Sequence edits in a minibinder against a gene transfer agent family protein

The target was a gene transfer agent family protein from the Rhizobium/Agrobacterium group.

Target sequence: MTPPKSLGEVTLPFGDGEYTFNLTWELACSWERDNGRSLFSTFNQMVQARAAMLIDIRSILHLGLVGGGMTPIEATSKVKTWVENRPIAESMPTVLTVVESFLFGTDKDVDTADG

Starting binder sequence: SEVKLSPKQQEMLEEVIKKYREAAKTGSEAAFEEFKKAFRKLLSTLSREEAKQAKGAFIKYMASQ

Co-folded model of the target and the binder:
């Protein structure tokens, strides 16, 4: 049985290919519990000040991959290779899109509703 | 925010805020999906640029809660 798709599921270029990210409400709440900080405040800082902790970028992309269907072990390997071992500027657009998609859906979702 | 909303769009925004508060209060995935549906309905009435500005303004609102 395929799990229901959330409105925030997005497929993006990441590292060596395209990967599906789906940061769900449950995963976002888990992130906040684990980090002791508001995801929304963190995201606002990323958008407004272009400032982000490296561990936040890594952890958000990891959870997005897991929510998109990747096993936790595989997701850990992917973020190690393509986030931790790469210039962080490569990951900033990706993490912003993942959280924006979680919050609002994608422009594709809006266009798809019309068509 | 700098986005001007029609009276109908303002009503939609009030519904978005209500749904967000419900989702935040309950922690419910279903309530959060209802919030997203309401927001997407509002966004569908806006130009691409207006939608971008509305998202930015709402991010600031959420961060202040």
């Amino acid at each position: 049985m395929t799990p229901p798709k959330s409105l925030g599921e997005v497929t993006l270029p990441f590292g060596d290919g395209e990967y599906t990210f789906n940061l769900t409400w449950e995963l976002a709440c888990s992130w906040e519990r684990d980090n002791g900080r508001s995801l929304f405040s963190t995201f606002n800082q990323m958008v407004q000040a272009r400032a982000a902790m490296l561990i936040d970028i890594r952890s958000i992309l990891h959870l997005g991959l897991v929510g998109g269907g990747m096993t936790p072990i595989e997701a850990t390997s992917k973020v190690k290779t393509w986030v931790e071992n790469r210039p962080i500027a490569e990951s900033m657009p990706t993490v912003l899109t993942v959280v924006e998609s979680f919050l609002f859906g994608t422009d594709k979702d809006v266009d798809t509703a019309d068509g | 925010s700098e986005v001007k909303l029609s009276p109908k769009q303002q009503e939609m925004l009030e519904e978005v805020i209500k749904k967000y508060r419900e989702a935040a209060k309950t922690g419910s995935e279903a309530a959060f999906e209802e919030f997203k549906k309401a927001f997407r309905k509002l966004l569908s009435t806006l130009s691409r640029e207006e939608a971008k500005q509305a998202k930015g303004a709402f991010i600031k609102y959420m961060a202040s809660q």

All structures and outcomes were computed, and none was tested experimentally.

(1) S44K+K60Q was made in the starting design, the initial reference. Binder Ser44 in helix 2 grazed target Val110, and Lys60 in helix 3 lay against target Gln48. The mutant came out behind in the prediction and was dropped. It could not be placed reliably on the target, so no contacts were available to explain the result.

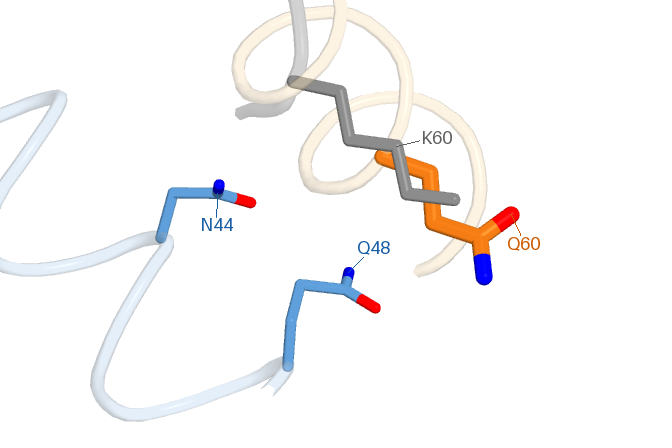
K60Q near target Asn44 and Gln48, with the old side chain gray, the new one orange and target residues blue. Each close-up shows one of several predicted models, with close polar atoms joined by dashes; only those that persist from model to model count as bonds in the text.

(2) F35Y+R40Q changed helix 2, where Phe35 brushed target Leu103, while Arg40 contacted target Leu7, Phe104 and Asp109 and hydrogen-bonded to the Asp109 backbone. The pair was predicted to stabilize the complex and became the reference. Tyr35 packed against target Leu103 and bonded to its backbone, and Gln40 bonded to the backbone of target Phe104. Pairing neutral polar groups with this main chain probably outweighed the contacts lost, although neither edit was tested alone.

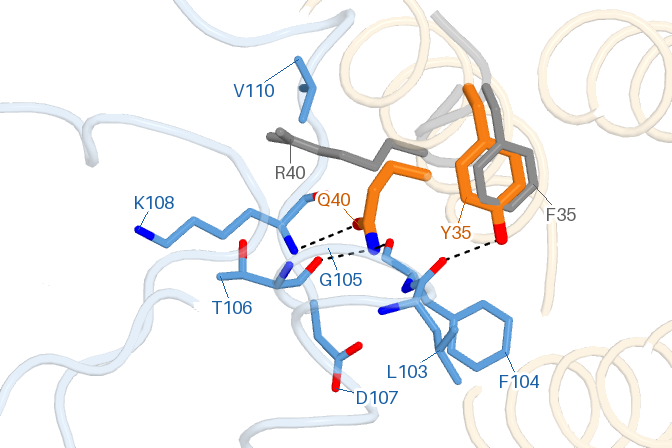
F35Y+R40Q beside target Leu103, Phe104 and Gly105.

(3) E29K+Y35D altered two charges in helix 2. Glu29 lay against target Thr24 and Trp25 and hydrogen-bonded to the backbone of Trp25 and Glu26, while Tyr35 held target Leu103. The calculation strongly disfavored the mutant. Lys29 formed a salt bridge with target Glu26 but lacked the backbone bonds, and Asp35 made no lasting contact. The new ion pair apparently could not replace both anchors.

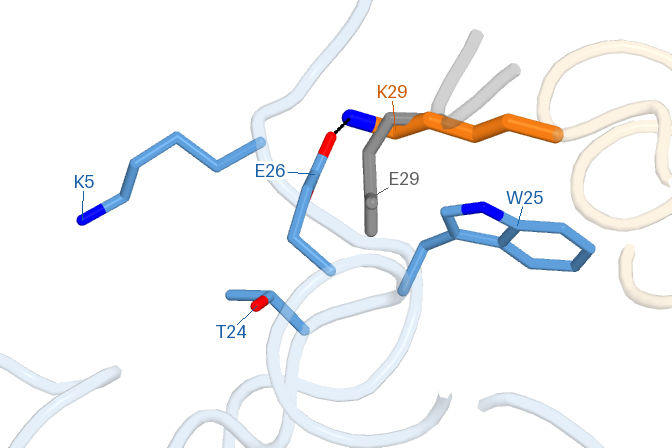
E29K with target Thr24, Trp25 and Glu26.

(4) A24Y+F32Y replaced Ala24 in helix 1, which grazed target Trp25, and Phe32 in helix 2, which rested against target Trp25 and Phe102. The prediction was essentially unchanged, and the reference was kept. Tyr24 still only skimmed the target. Tyr32 retained both aromatic contacts and added a hydrogen bond to the backbone of target Phe102, without evident net benefit.

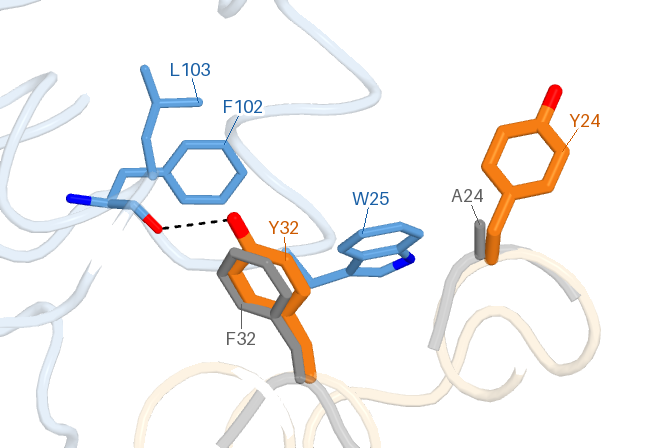
A24Y+F32Y near target Trp25 and Phe102.

(5) In Q40S+K41N, both sites lay in helix 2: Gln40 bonded to the backbone of target Phe104, whereas Lys41 had no persistent partner. These edits were expected to hurt. Neither new residue engaged the target, and binder Glu29 lost its backbone hydrogen bonds. Serine was probably too short to span the gap that glutamine had bridged.

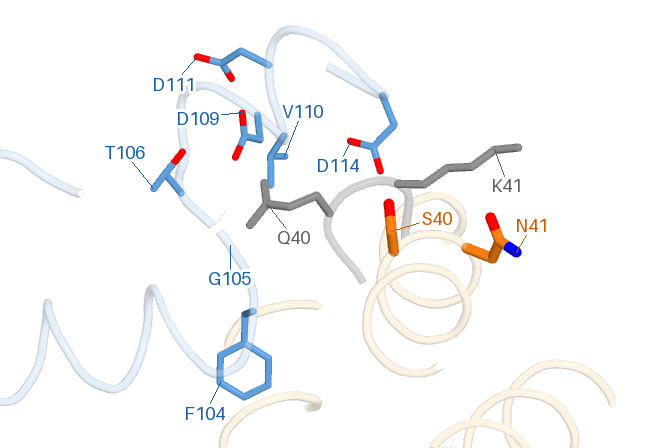
Q40S+K41N with target Phe104, Gly105 and Thr106.

(6) F32P+K41F exchanged the binder ring that met target Trp25 and Phe102, together with the unengaged Lys41. The mutant fell far behind in the prediction, and no dependable binding geometry emerged. Proline lacks both an aromatic ring and a backbone NH, so it may have removed packing while distorting helix 2.

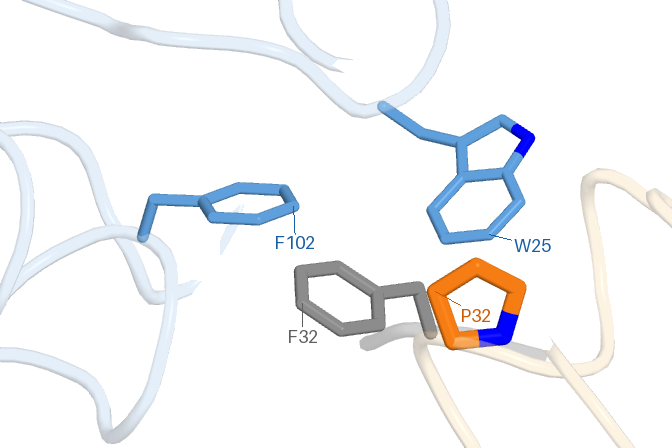
F32P beside target Trp25 and Phe102.

(7) Y35F+F39W edited Tyr35, which packed and hydrogen-bonded with target Leu103, and Phe39, which lay one helical turn away against target Phe104. A large destabilization was predicted, and the binder's placement was uncertain. Phenylalanine lacks the hydroxyl needed for the backbone bond, and tryptophan may have been too bulky, but the two effects could not be separated.

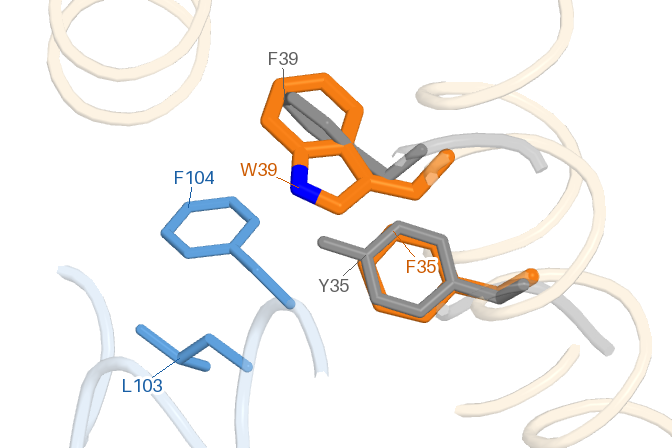
Y35F+F39W next to target Leu103 and Phe104.

(8) A24F+K36F put aromatic rings at Ala24, in slight contact with target Trp25, and at Lys36 in helix 2, which ran alongside target Leu7 and Phe104. This pair was heavily disfavored by the calculation and gave no trustworthy complex. Because position 24 had accepted tyrosine in mutant 4, a rigid ring in place of the flexible Lys36 seemed the likelier cause.

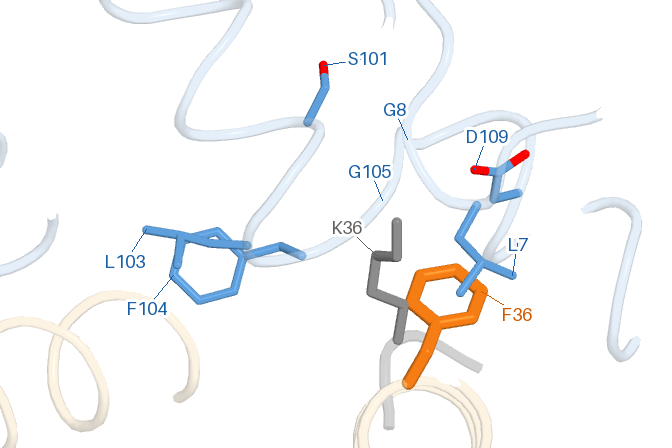
K36F among target Leu7, Leu103, Phe104 and Gly105.

(9) F39L+Q40N shortened two binder residues that met target Phe104, Phe39 through packing and Gln40 through a backbone hydrogen bond. The edits were expected to hurt considerably. Both interactions survived, but binder Glu29 lost its contact with target Thr24 and its bond to Glu26, and binder Glu33 no longer packed against target Ser6. The shorter side chains may have kept their partners only by shifting helix 2.

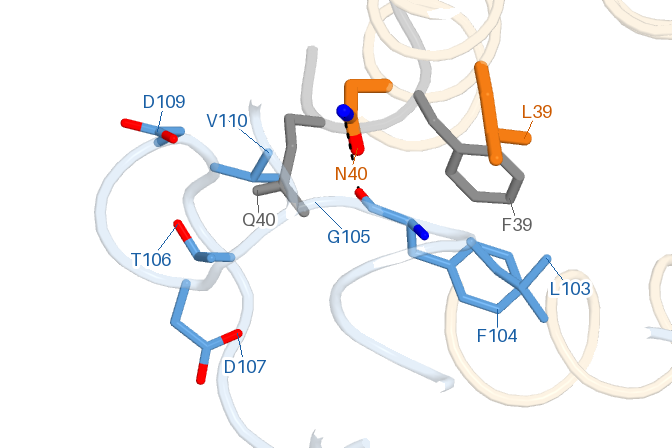
F39L+Q40N with target Leu103, Phe104 and Gly105.

(10) Y35L+K37L introduced leucines in helix 2, at Tyr35, the partner of target Leu103, and at Lys37, which leaned on target Leu7. The prediction put the mutant far behind the reference, without a reliable docked arrangement. Leucine could not reproduce the tyrosine's hydrogen bond, a plausible liability shared with mutants 3 and 7.

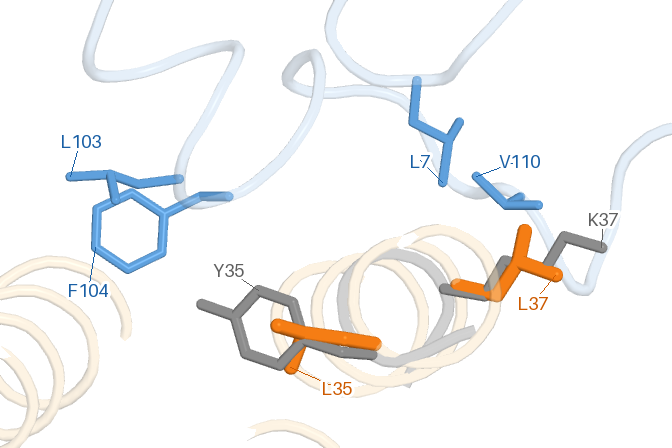
Y35L+K37L laid onto the earlier design's pose, near target Leu7, Leu103 and Phe104.

(11) F39Y+K41L changed Phe39, which packed against target Phe104, and Lys41, which made no steady contact. The combination was predicted to destabilize the complex markedly. Tyr39 still met target Phe104, but binder Tyr35 lost its packing with target Leu103, and binder Glu33 lost contacts with target Ser6 and Leu7. The added hydroxyl may have fitted poorly at this nonpolar site and displaced its neighbors.

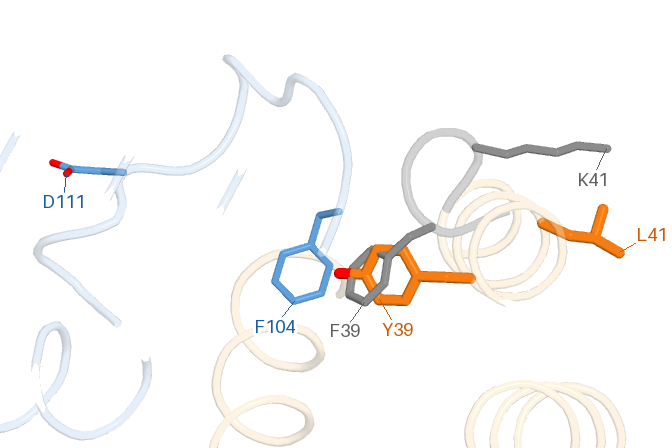
F39Y+K41L with target Phe104 and Asp111.

(12) E33R+K55W involved helices 2 and 3. Glu33 touched target Ser6 and bonded to the Leu7 backbone, while Lys55 formed salt bridges with target Glu100 and Asp107 and lay against Phe104. The calculation strongly disfavored the mutant and left its binding mode unresolved. Tryptophan could not pair with those acidic residues, and arginine was probably a poor substitute for a hydrogen-bond acceptor.

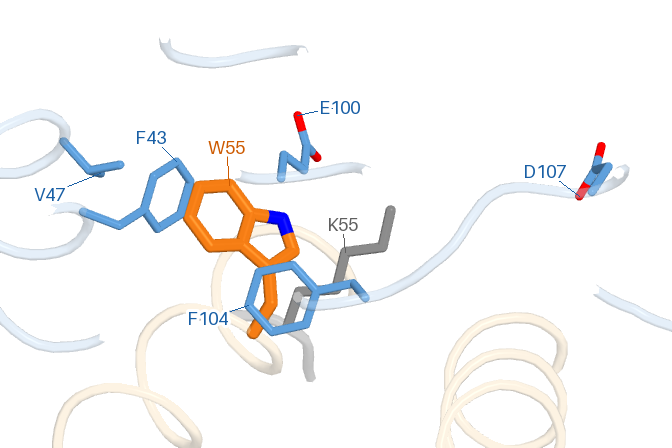
K55W among target Glu100, Phe104 and Asp107.

(13) F39M+G56L replaced Phe39, beside target Phe104, and Gly56 in helix 3, which had no regular target contact. The mutant came out ahead in the prediction and was carried forward as the reference. Met39 preserved the packing, and Leu56 reached target Val47. Flexible methionine may have fitted where leucine, tyrosine and tryptophan had not, while Leu56 offered new hydrophobic contact and greater helix propensity than glycine. Either edit could have supplied the gain.

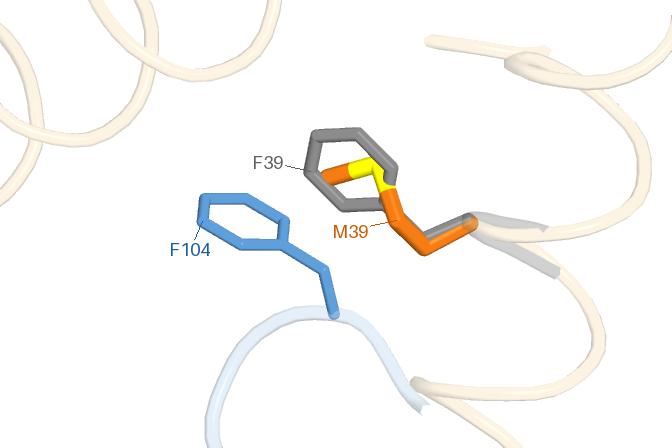
F39M beside target Phe104.

(14) K37Y+I59M altered Lys37, now only brushing target Leu7, and Ile59 in helix 3, which sat against target Phe43, Asn44 and Phe104. The pair was disfavored by the calculation. Tyr37 packed against target Leu7 and Met59 kept the same partners, but binder Tyr20 and Ala24 lost their packing with target Trp25. Local gains may have come at the expense of helix 1.

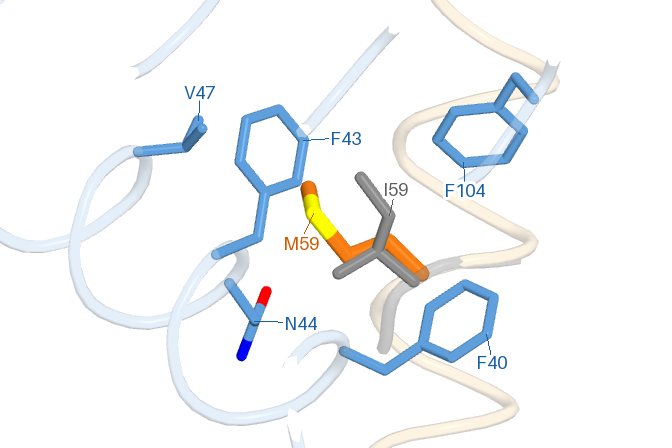
I59M with target Phe43, Asn44 and Phe104.

(15) A24L+K37R enlarged Ala24, which in this reference packed against target Trp25, and Lys37, at the fringe of target Leu7. The edits were expected to hurt substantially, and no credible placement was found. Leucine might have crowded target Trp25, although the earlier tolerance of tyrosine at position 24 left that explanation doubtful.

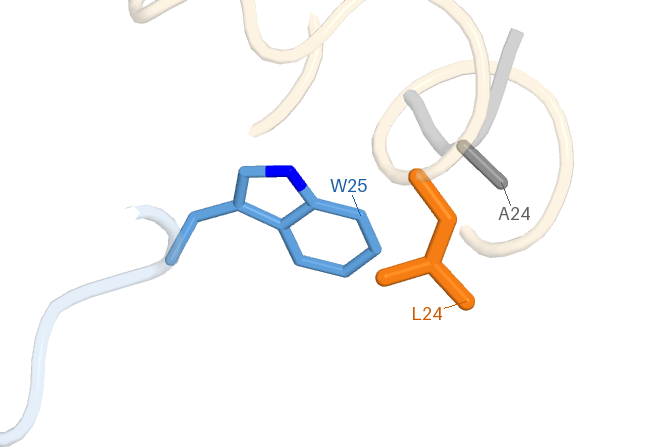
A24L laid onto the earlier design's pose, beside target Trp25.

(16) E29K+L56K placed lysines at Glu29, bonded to the backbone of target Trp25 and Glu26, and at Leu56, which contacted target Val47. This mutant was predicted to destabilize the complex. Lys29 merely grazed target Trp25 and Glu26, as Lys56 did target Val47 and Gln48. Losing the backbone bonds and the hydrophobic contact offered a likely explanation.

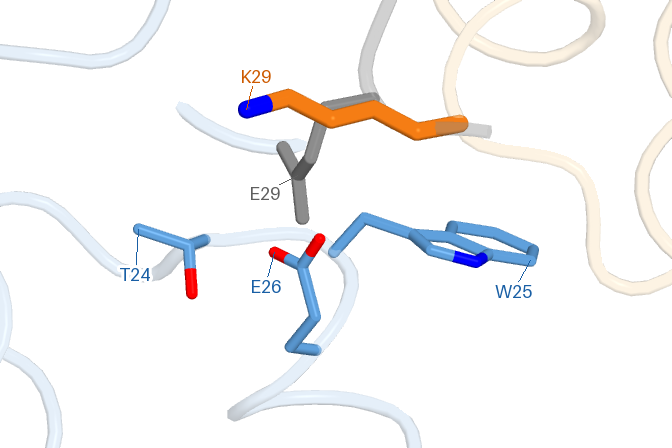
E29K near target Thr24, Trp25 and Glu26.

(17) S28T+S44K changed Ser28, in the loop before helix 2, and Ser44, neither of which consistently touched the target. The calculation favored the mutant, which became the reference. Thr28 lightly touched target Trp25, Lys44 formed a salt bridge with target Asp107, and binder Lys36 and Gln40 gained packing with target Gly105 and Thr106, respectively. The ion pair plausibly contributed, but S44K had also appeared in mutant 1, so the accompanying edit or the background evidently mattered.

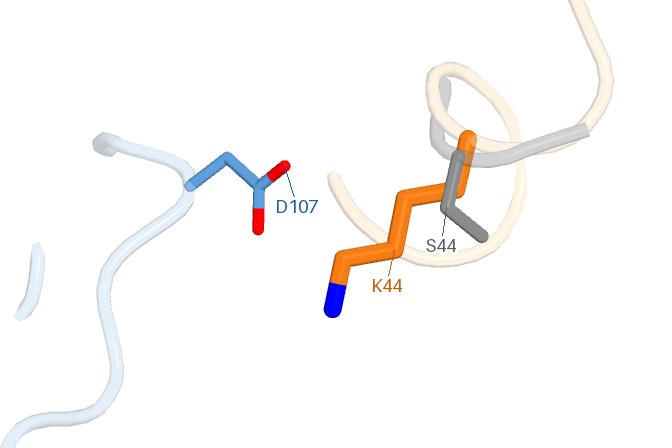
S44K beside target Asp107.

(18) E29K+K60Q combined an edit at Glu29, still bonded to the backbone of target Trp25 and Glu26, with one at Lys60, in marginal contact with target Asn44 and Gln48. It came out behind in the prediction. Gln60 remained peripheral, and Lys29 packed against target Trp25 but traded the backbone bonds for a salt bridge with target Glu26. Binder Glu33 also lost its hold on target Ser6 and Leu7. As in mutant 3, the hydrogen bonds appeared more valuable than the charge pair.

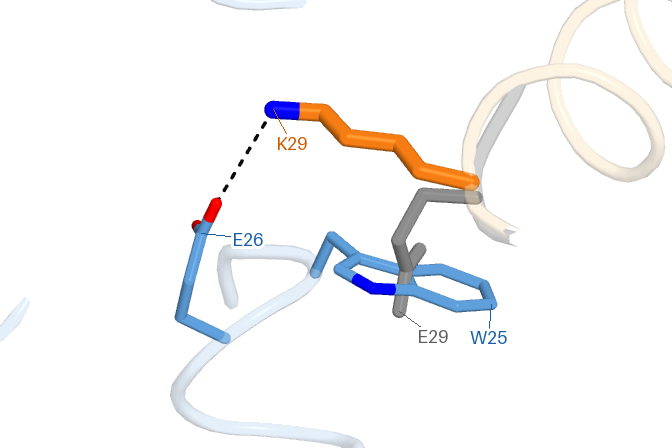
E29K with target Trp25 and Glu26, the old binder laid onto the new pose.

Mutant 17 was the best design overall. It carried S28T+F35Y+F39M+R40Q+S44K+G56L and came out far ahead of the start in the prediction, with a confidently modelled interface.

Final binder sequence: SEVKLSPKQQEMLEEVIKKYREAAKTGTEAAFEEYKKAMQKLLKTLSREEAKQAKLAFIKYMASQ

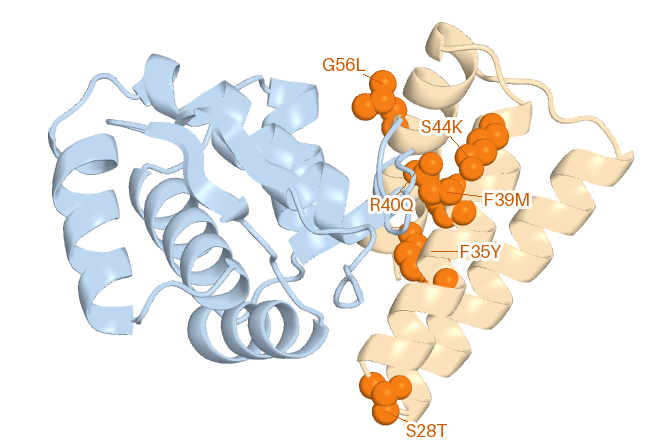
The whole final complex, with the target pale blue, the binder pale orange and side chains that differ from the start as orange spheres.

Against this target, the predictions favored a hydrophobic center bordered by hydrogen bonds to the target's backbone. Binder Met39, Phe58 and Ile59, together with Lys36 and Lys55, surrounded target Phe104. Binder Tyr20, Phe58 and Met62 covered target Phe40, an aromatic ring at binder position 32 met target Trp25 and Phe102, and leucine at 56 reached target Val47. The preferred polar residues on the binder were glutamate at 29 and 33, tyrosine at 35 and glutamine at 40, each able to reach the target's main chain, with lysines at 44 and 55 opposite target Asp107 and Glu100.

The predictions disfavored mutants that reversed the charge at binder position 29 or 33, replaced Tyr35, shortened Gln40, put proline at 32, exchanged Lys36 or Lys55 for an aromatic residue, or placed leucine, tyrosine or tryptophan at 39. Because edits were always made in pairs, these preferences for single positions remained inferences.